The nanobody reviewed here covers a patch of an endonuclease domain-containing protein where a helix runs into a glycine-rich loop, beside a helical stretch near the C-terminus. Hydrophobic side chains, charged groups and exposed backbone all contribute to this surface.

Target sequence: MASNEFGAATARESTHNRARRLRRGMTHPERLLWSVLRNRGLGGLKFRRQCPIGSYVVDFYCHERRLVVEVDGESHEGQEKKDARRQEFLQEFGYQVFRVTNDEVLSNLEGVALGIAKAAGVMV

Starting nanobody: QVQLVESGGGVVQPGRSLRLSCAASGSVGSLFNMGWYRQAPGKQRELVASIFVLVDVTNYADSVKGRFTISRDNSKNTMYLQMNSLKPEDTAVYYCYAKYISRNPSGYYSAADYWGQGTQVTVSS

Predicted starting complex, target first:
Amino acid sequence: MASNEFGAATARESTHNRARRLRRGMTHPERLLWSVLRNRGLGGLKFRRQCPIGSYVVDFYCHERRLVVEVDGESHEGQEKKDARRQEFLQEFGYQVFRVTNDEVLSNLEGVALGIAKAAGVMV
Amino acid sequence: QVQLVESGGGVVQPGRSLRLSCAASGSVGSLFNMGWYRQAPGKQRELVASIFVLVDVTNYADSVKGRFTISRDNSKNTMYLQMNSLKPEDTAVYYCYAKYISRNPSGYYSAADYWGQGTQVTVSS
Repeated sequence: MASNEFGAATARESTHNRARRLRRGMTHPERLLWSVLRNRGLGGLKFRRQCPIGSYVVDFYCHERRLVVEVDGESHEGQEKKDARRQEFLQEFGYQVFRVTNDEVLSNLEGVALGIAKAAGVMV
Repeated sequence: QVQLVESGGGVVQPGRSLRLSCAASGSVGSLFNMGWYRQAPGKQRELVASIFVLVDVTNYADSVKGRFTISRDNSKNTMYLQMNSLKPEDTAVYYCYAKYISRNPSGYYSAADYWGQGTQVTVSS
């Protein structure tokens, strides 16, 4: 029973994750960060939003650099364990993860952009 | 509000050069990214060259590396694309592009994209 949910989750999770994302839409901080990343706005890198990777849908992904960018909307409640498993999964499969908070995006956008650029190897 | 105006397009033979200019007027915040895109009939718009202003890093599409050079003259608020060794495959409408970020009085950021009207470049034998 439990293994069936893992085995079936890859196909169903991809469909459910996409449907859930379409129904929710991006948050305001996510839209702001996307406005900086879109149209190759950060160092000419191509970012995709709402990209499925395994059973997860990540906020932003750059394939060329295997870089995931996550905007953390949840504080420090029970979400930390889910976030740790998500990050461990992504790192185990060779993805670099750069995490920022909603407030950092809203109030320190240039600093967030510099951090992403450094993580992506755009700046020396 | 920002307006971008391209110039320098035209019809040239293969192997020749053109220099595109993009003059910017107006301002709403800080320039974050600037560059050139192009679109051939029936194809998607693609990045040609850009400058990531925050760290002054240039980027080029593989198809134009070594032939095209992006530059800017801050004193004239103008960006250029030098296009050398032009090929028929470079035929497209070329658009100037700029992304600005600004900060409201509360300290929160916003960003906006601006596009020029486009200038036709035709490379034909």

Residues are numbered sequentially along each chain, not by an antibody scheme. Every structure and effect on binding described here is predicted, not measured.

At the start, the binder's CDR1 and CDR2 lie against target Val36, Gly41 to Gly44, Ala113, Leu114, Ala117 and Met123. Framework residues meet target Asn39 and Arg40, while CDR3 spans Ser35 to Asn39 and Leu106 to Glu110. Each variant is made from, and compared with, the current lead, the best design up to that point.

## Variant 1: S110G and D113E

S110G and D113E, both in CDR3, are together predicted to be deleterious. Binder position 110 only grazes target Leu32, as serine or glycine. Binder Glu113 keeps the salt bridge to target Arg38 and the hydrogen bond to Asn39 that aspartate makes. The contacts do not explain the decline, though both swaps add flexibility. The starting design remains the current lead.

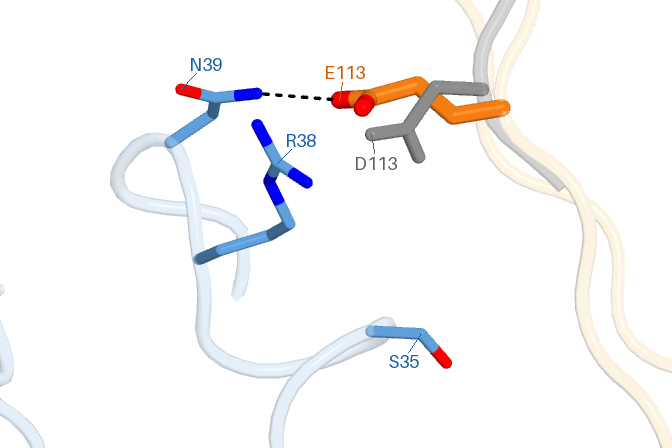
D113E beside target Ser35, Arg38 and Asn39, with the old side chain gray, the new one orange and target residues blue. These views use one predicted model apiece and draw its polar contacts as dashes; the discussion ignores those that don't recur across predictions.

## Variant 2: K99E and Y108R

With the CDR3 swaps K99E and Y108R, computed binding goes down sharply, and no reliable complex emerges. In the current lead, binder Lys99 touches target Ser35 and Val36 and hydrogen-bonds to the Ser35 backbone, close to the like-charged Arg38. Binder Tyr108 rests on target Leu106 and Ser107. Glutamate might seem a good partner for Arg38, but the pair of swaps shows no such benefit. Either could be responsible, and both are dropped.

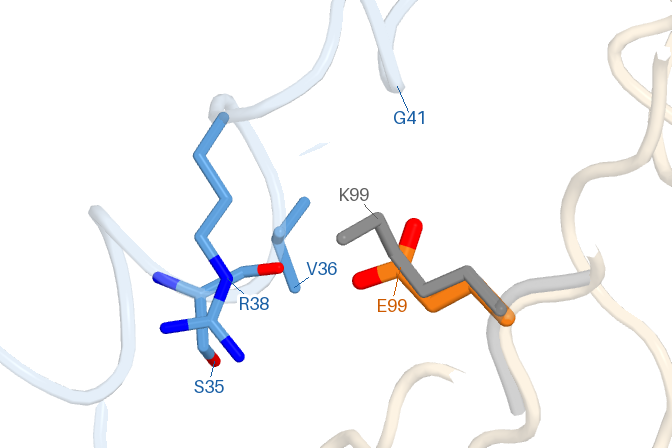
K99E, overlaid on the earlier pose, near target Ser35, Val36 and Arg38.

## Variant 3: F32V and G107A

The variant carrying F32V in CDR1 and G107A in CDR3 is predicted to bind much more weakly, and its placement is uncertain. Binder Phe32 sits against target Val36 and Ala113, which a short valine may struggle to bridge. Binder Gly107 skims target Leu106 and Ser107, and alanine could restrict the loop there. The effects cannot be separated, and neither swap stays.

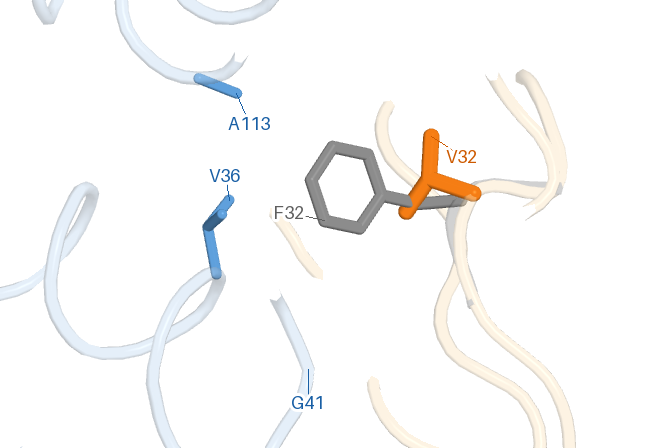
F32V, overlaid on the earlier pose, with target Val36 and Ala113.

## Variant 4: R103H

R103H in CDR3 is predicted to be strongly deleterious, leaving no dependable binding mode. Binder Arg103 only brushes target Ser107, too little contact to explain the loss. It may help shape CDR3, and it is retained.

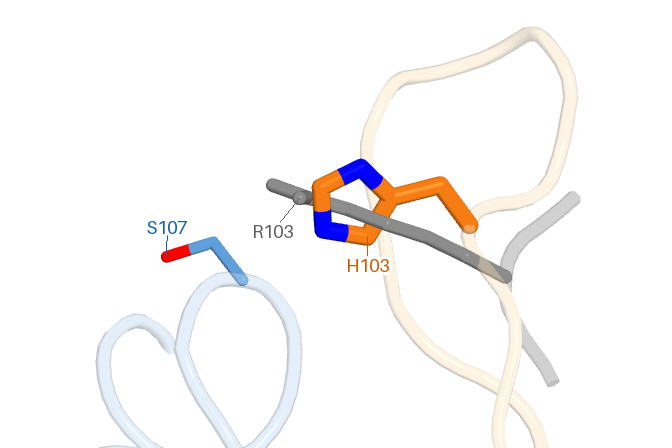
R103H near target Ser107.

## Variant 5: A111Q

Computed binding falls steeply with A111Q in CDR3, and the nanobody has no clear placement. Binder Ala111 lightly touches target Leu32, Ser35 and Val36. A methyl group fits against this helix, whereas the longer, polar glutamine probably lacks room. Alanine stays.

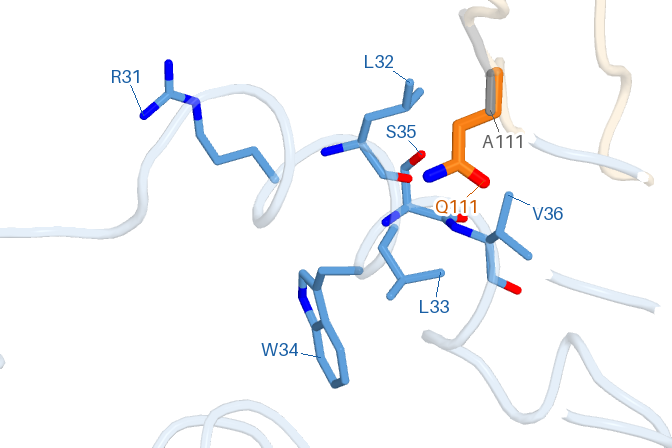
A111Q, overlaid on the earlier pose, facing target Leu32, Ser35 and Val36.

## Variant 6: Y109D

The CDR3 swap Y109D is predicted to bind far more weakly, with no trustworthy structure, and is set aside. Binder Tyr109 makes a main-chain hydrogen bond with target Leu106 and lies along Ser107 to Glu110. Aspartate would bring a negative charge near target Glu110 and several backbone carbonyls, a plausible source of repulsion.

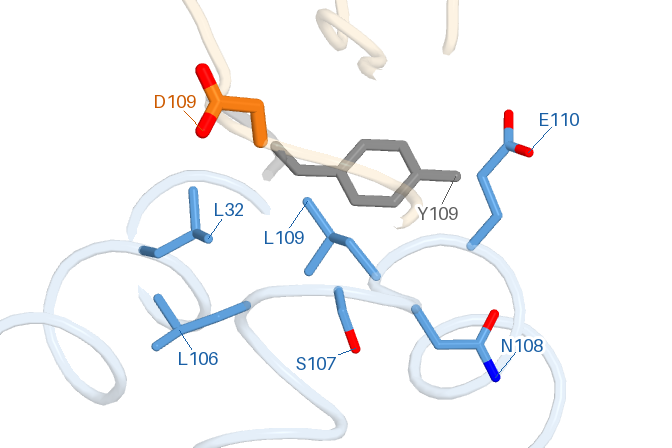
Y109D, overlaid on the earlier pose, beside target Leu106 to Glu110.

## Variant 7: S30K and M34V

S30K and M34V, both in CDR1, are together predicted to be beneficial. Binder Ser30 has no lasting contact, but Lys30 reaches target Glu110, lying against it and forming a salt bridge. Binder position 34 makes no consistent contact as methionine or valine. The charge pair is the likelier explanation, although neither swap is tested alone. Both enter the current lead.

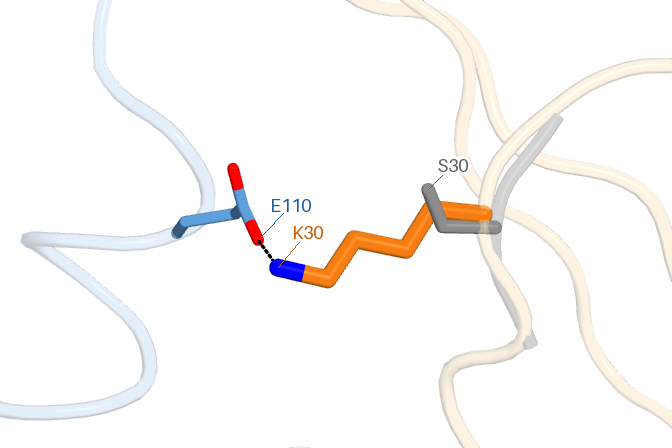
S30K with target Glu110.

## Variant 8: N59I

With N59I in CDR2, computed binding drops a long way and the docking becomes unreliable. Binder Asn59 lies on target Gly44, where the loop offers mostly polar backbone. A branched hydrophobic side chain may fit poorly there, or may disturb the binder's own strand. Asparagine is kept.

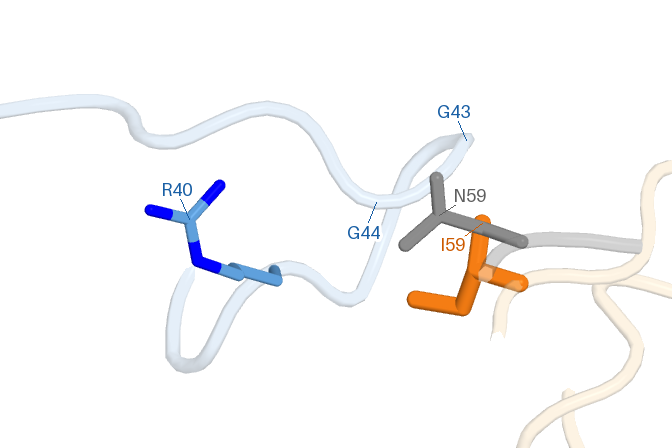
N59I near target Arg40, Gly43 and Gly44.

## Variant 9: F32S

F32S alone is predicted to be highly deleterious, giving no credible complex. Serine is small and polar, so it cannot replace the ring that covers target Val36 and Ala113. This suggests that CDR1 needs hydrophobic bulk here, consistent with variant 3. Binder Phe32 remains.

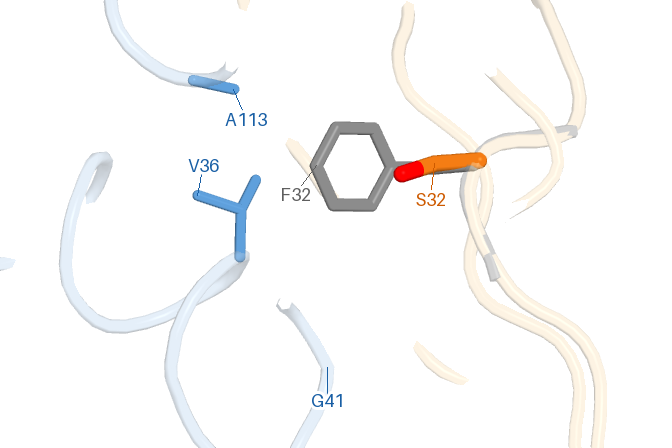
F32S, overlaid on the earlier pose, with target Val36 and Ala113.

## Variant 10: N33T

N33T in CDR1 is predicted to bind more tightly and becomes the current lead. Binder Asn33 simply rests on target Gly41, while threonine keeps that contact and adds a hydrogen bond to its backbone. A short hydroxyl side chain appears well matched to this exposed main chain.

Other contacts shift too. Binder Lys99 moves its packing from target Ser35 to Gly41, and binder Ala111 settles against Ser35. Binder Asn59 and Tyr109 lose their packing with target Gly44 and Glu110, respectively.

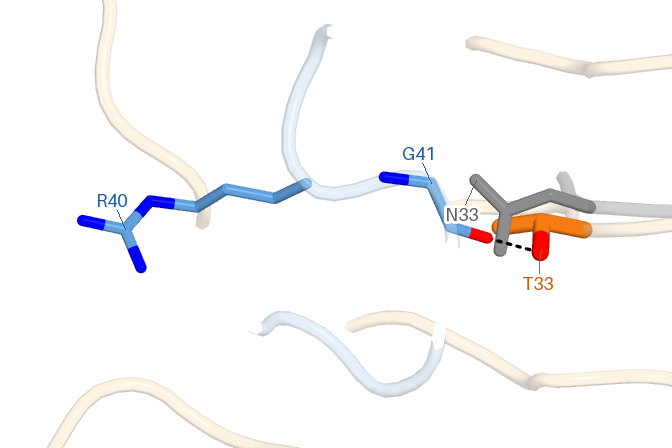
N33T beside target Arg40 and Gly41.

## Variant 11: T33S

T33S is predicted to be neutral. Binder Ser33 preserves the hydrogen bond to the target Gly41 backbone but gives up threonine's packing there. The hydroxyl therefore seems to matter more than the methyl group. The current lead keeps Thr33.

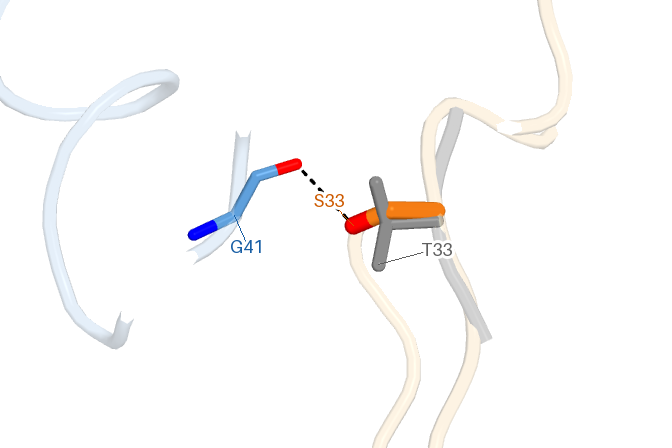
T33S next to target Gly41.

## Variant 12: L54P and Y109G

Combining L54P in CDR2 with Y109G in CDR3 sends computed binding far down, without a well-defined complex. In the current lead, binder Leu54 contacts target Glu110 and Leu114, and binder Tyr109 contacts target Leu32 and Ser107 to Leu109. Proline may distort one loop and glycine may loosen the other. The loss cannot be assigned to either, and both are discarded.

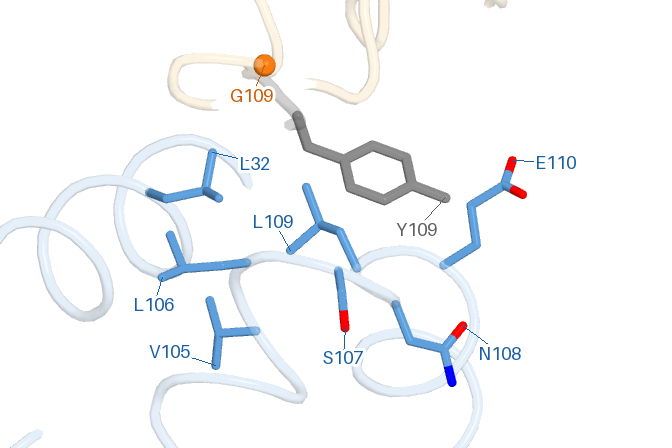
Y109G, overlaid on the earlier pose, near target Leu32 and Leu106 to Glu110.

## Variant 13: F52W and K99E

F52W in CDR2 with K99E in CDR3 is predicted to bind much more weakly. Binder Phe52 lies on target Leu42 and Ala117, and tryptophan extends this to Ala113, Leu114 and Met123. Binder Glu99 touches and hydrogen-bonds to target Ser35, but loses lysine's packing on Val36 and Gly41 and its bond to the Arg38 backbone. No salt bridge with Arg38 forms.

Binder Asn59 and Tyr108 gain contacts, including a Tyr108 hydrogen bond to target Asp103. However, binder Thr33 lets go of target Gly41, and binder Phe32 leaves Ala113. The larger ring may displace CDR1, or glutamate may suit its site poorly. Neither swap is kept.

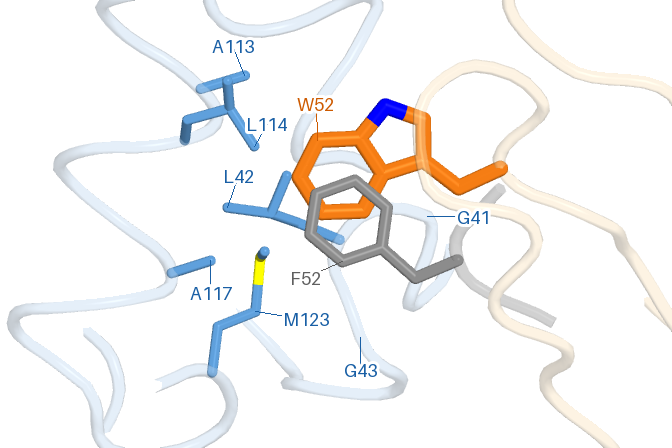
F52W among target Leu42, Ala113, Leu114, Ala117 and Met123.

## Variant 14: F32Y

Computed binding is essentially unchanged by F32Y in CDR1. Binder Tyr32 covers target Val36 and Ala113 as phenylalanine does, with minor contact shifts at binder Asn59 and Lys99. The ring appears to be what counts, and the added hydroxyl brings no evident benefit. Phe32 stays in the current lead.

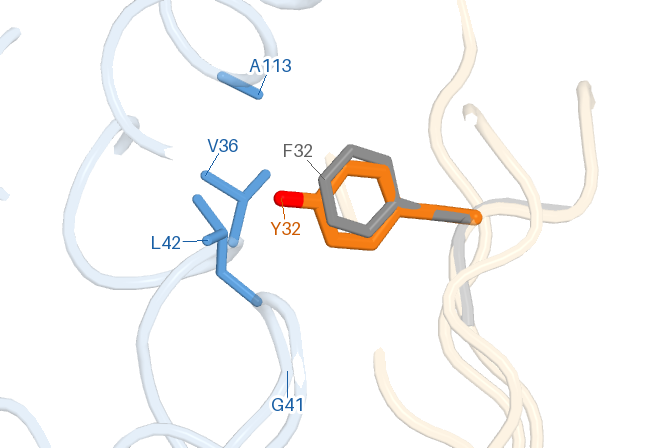
F32Y with target Val36, Gly41, Leu42 and Ala113.

## Variant 15: K99I

Computed binding goes up with K99I in CDR3, which joins the current lead. Binder Ile99 retains the packing on target Val36 and Gly41. It gives up lysine's hydrogen bonds to the Ser35 and Arg38 backbones, but also removes a positive charge from beside Arg38. Since both glutamate-containing variants fare badly, the site seems to prefer nonpolar packing to either charge.

Elsewhere, binder Tyr97 gains a hydrogen bond to target Asn39. Binder Tyr109 hydrogen-bonds to target Glu110 and regains its main-chain bond with Leu106. It loses its packing on target Leu32, as does binder Ala111 on Ser35.

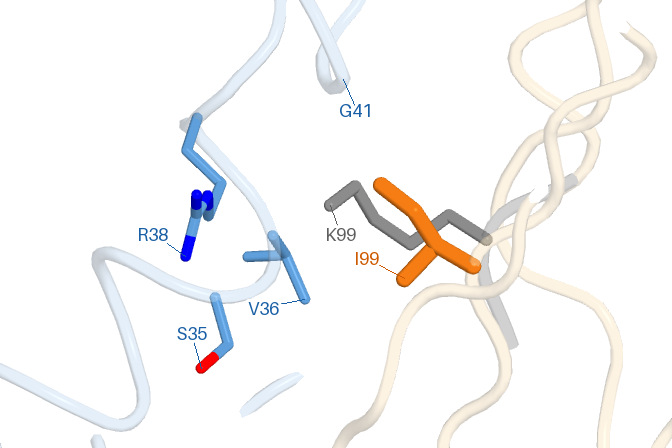
K99I near target Ser35, Val36, Arg38 and Gly41.

## Variant 16: Y109S

Y109S in CDR3 is predicted to bind about as tightly as the current lead. Binder Ser109 loses much of the ring's packing and its hydrogen bond to target Glu110. It keeps the main-chain bond with target Leu106, still touches Leu109, and adds bonds to the backbones of both. Binder Phe52 also reaches target Val122, while binder Tyr97 loses its bond to Asn39.

Backbone hydrogen bonding may compensate for the missing ring, so the earlier result with aspartate probably reflects charge more than size. Tyr109 is retained.

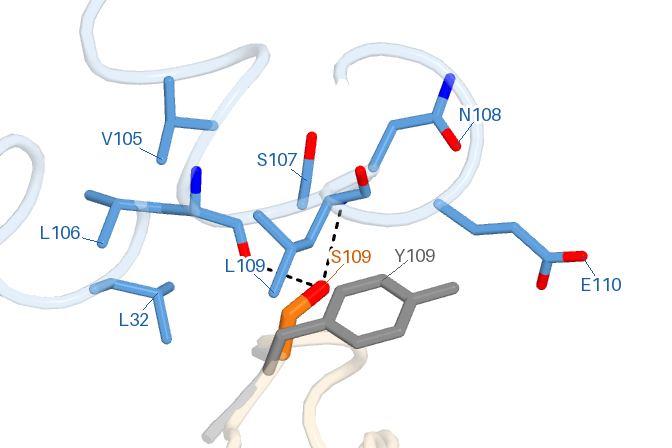
Y109S beside target Leu106 to Glu110.

## Variant 17: V55I

V55I in CDR2 is predicted to be neutral. Either binder side chain rests on target Met123, and the extra carbon finds no new partner. The current lead keeps Val55.

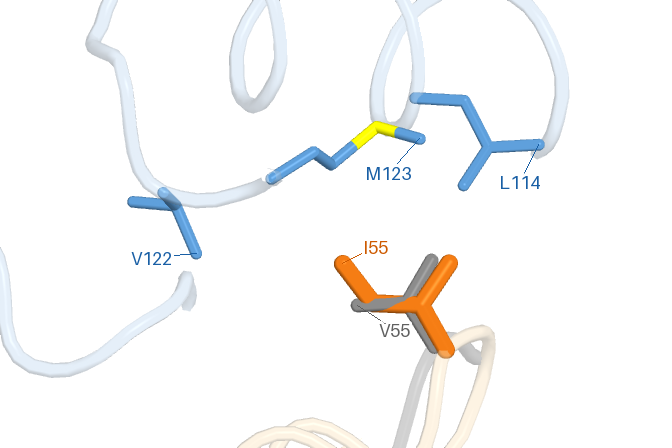
V55I near target Leu114, Val122 and Met123.

## What the target favors

The best design carries S30K, N33T, M34V and K99I. It is predicted to bind far more tightly than the starting nanobody, with a confidently modelled interface.

Final nanobody: QVQLVESGGGVVQPGRSLRLSCAASGSVGKLFTVGWYRQAPGKQRELVASIFVLVDVTNYADSVKGRFTISRDNSKNTMYLQMNSLKPEDTAVYYCYAIYISRNPSGYYSAADYWGQGTQVTVSS

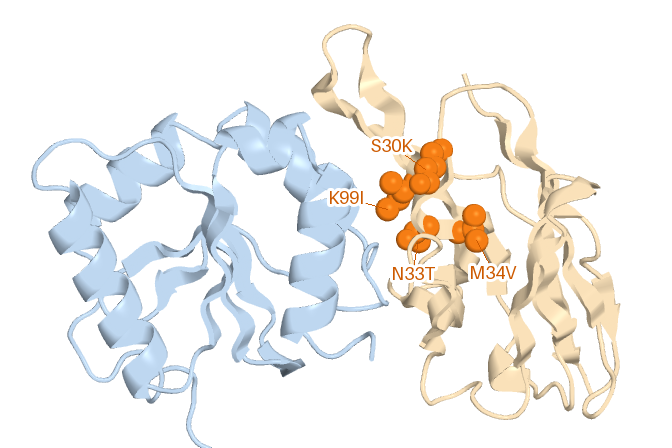
The final complex, with the target pale blue, the binder pale orange and side chains that differ from the start as orange spheres.

The predictions favor a hydrophobic center: an aromatic ring at binder position 32 over target Val36 and Ala113, and isoleucine at 99 against Val36 and Gly41. Binder Phe52, Leu54 and Val55 extend this across target Leu42, Leu114, Ala117 and Met123.

Around that center, they favor threonine or serine at binder position 33 for the target Gly41 backbone, and tyrosine or serine at 109 along target Leu106 to Glu110. Binder Lys30 and Asp113 pair with target Glu110 and Arg38, though neither is tested in isolation. Binder Tyr37, Leu47 and Tyr97 hold target Asn39 and Arg40 and are never varied.

The predictions argue against a small residue at binder position 32, aspartate at 109, glutamine at 111, isoleucine at 59 and histidine at 103. Glutamate at 99, tryptophan at 52 and the proline and glycine swaps also warrant caution, although each appears only alongside another change.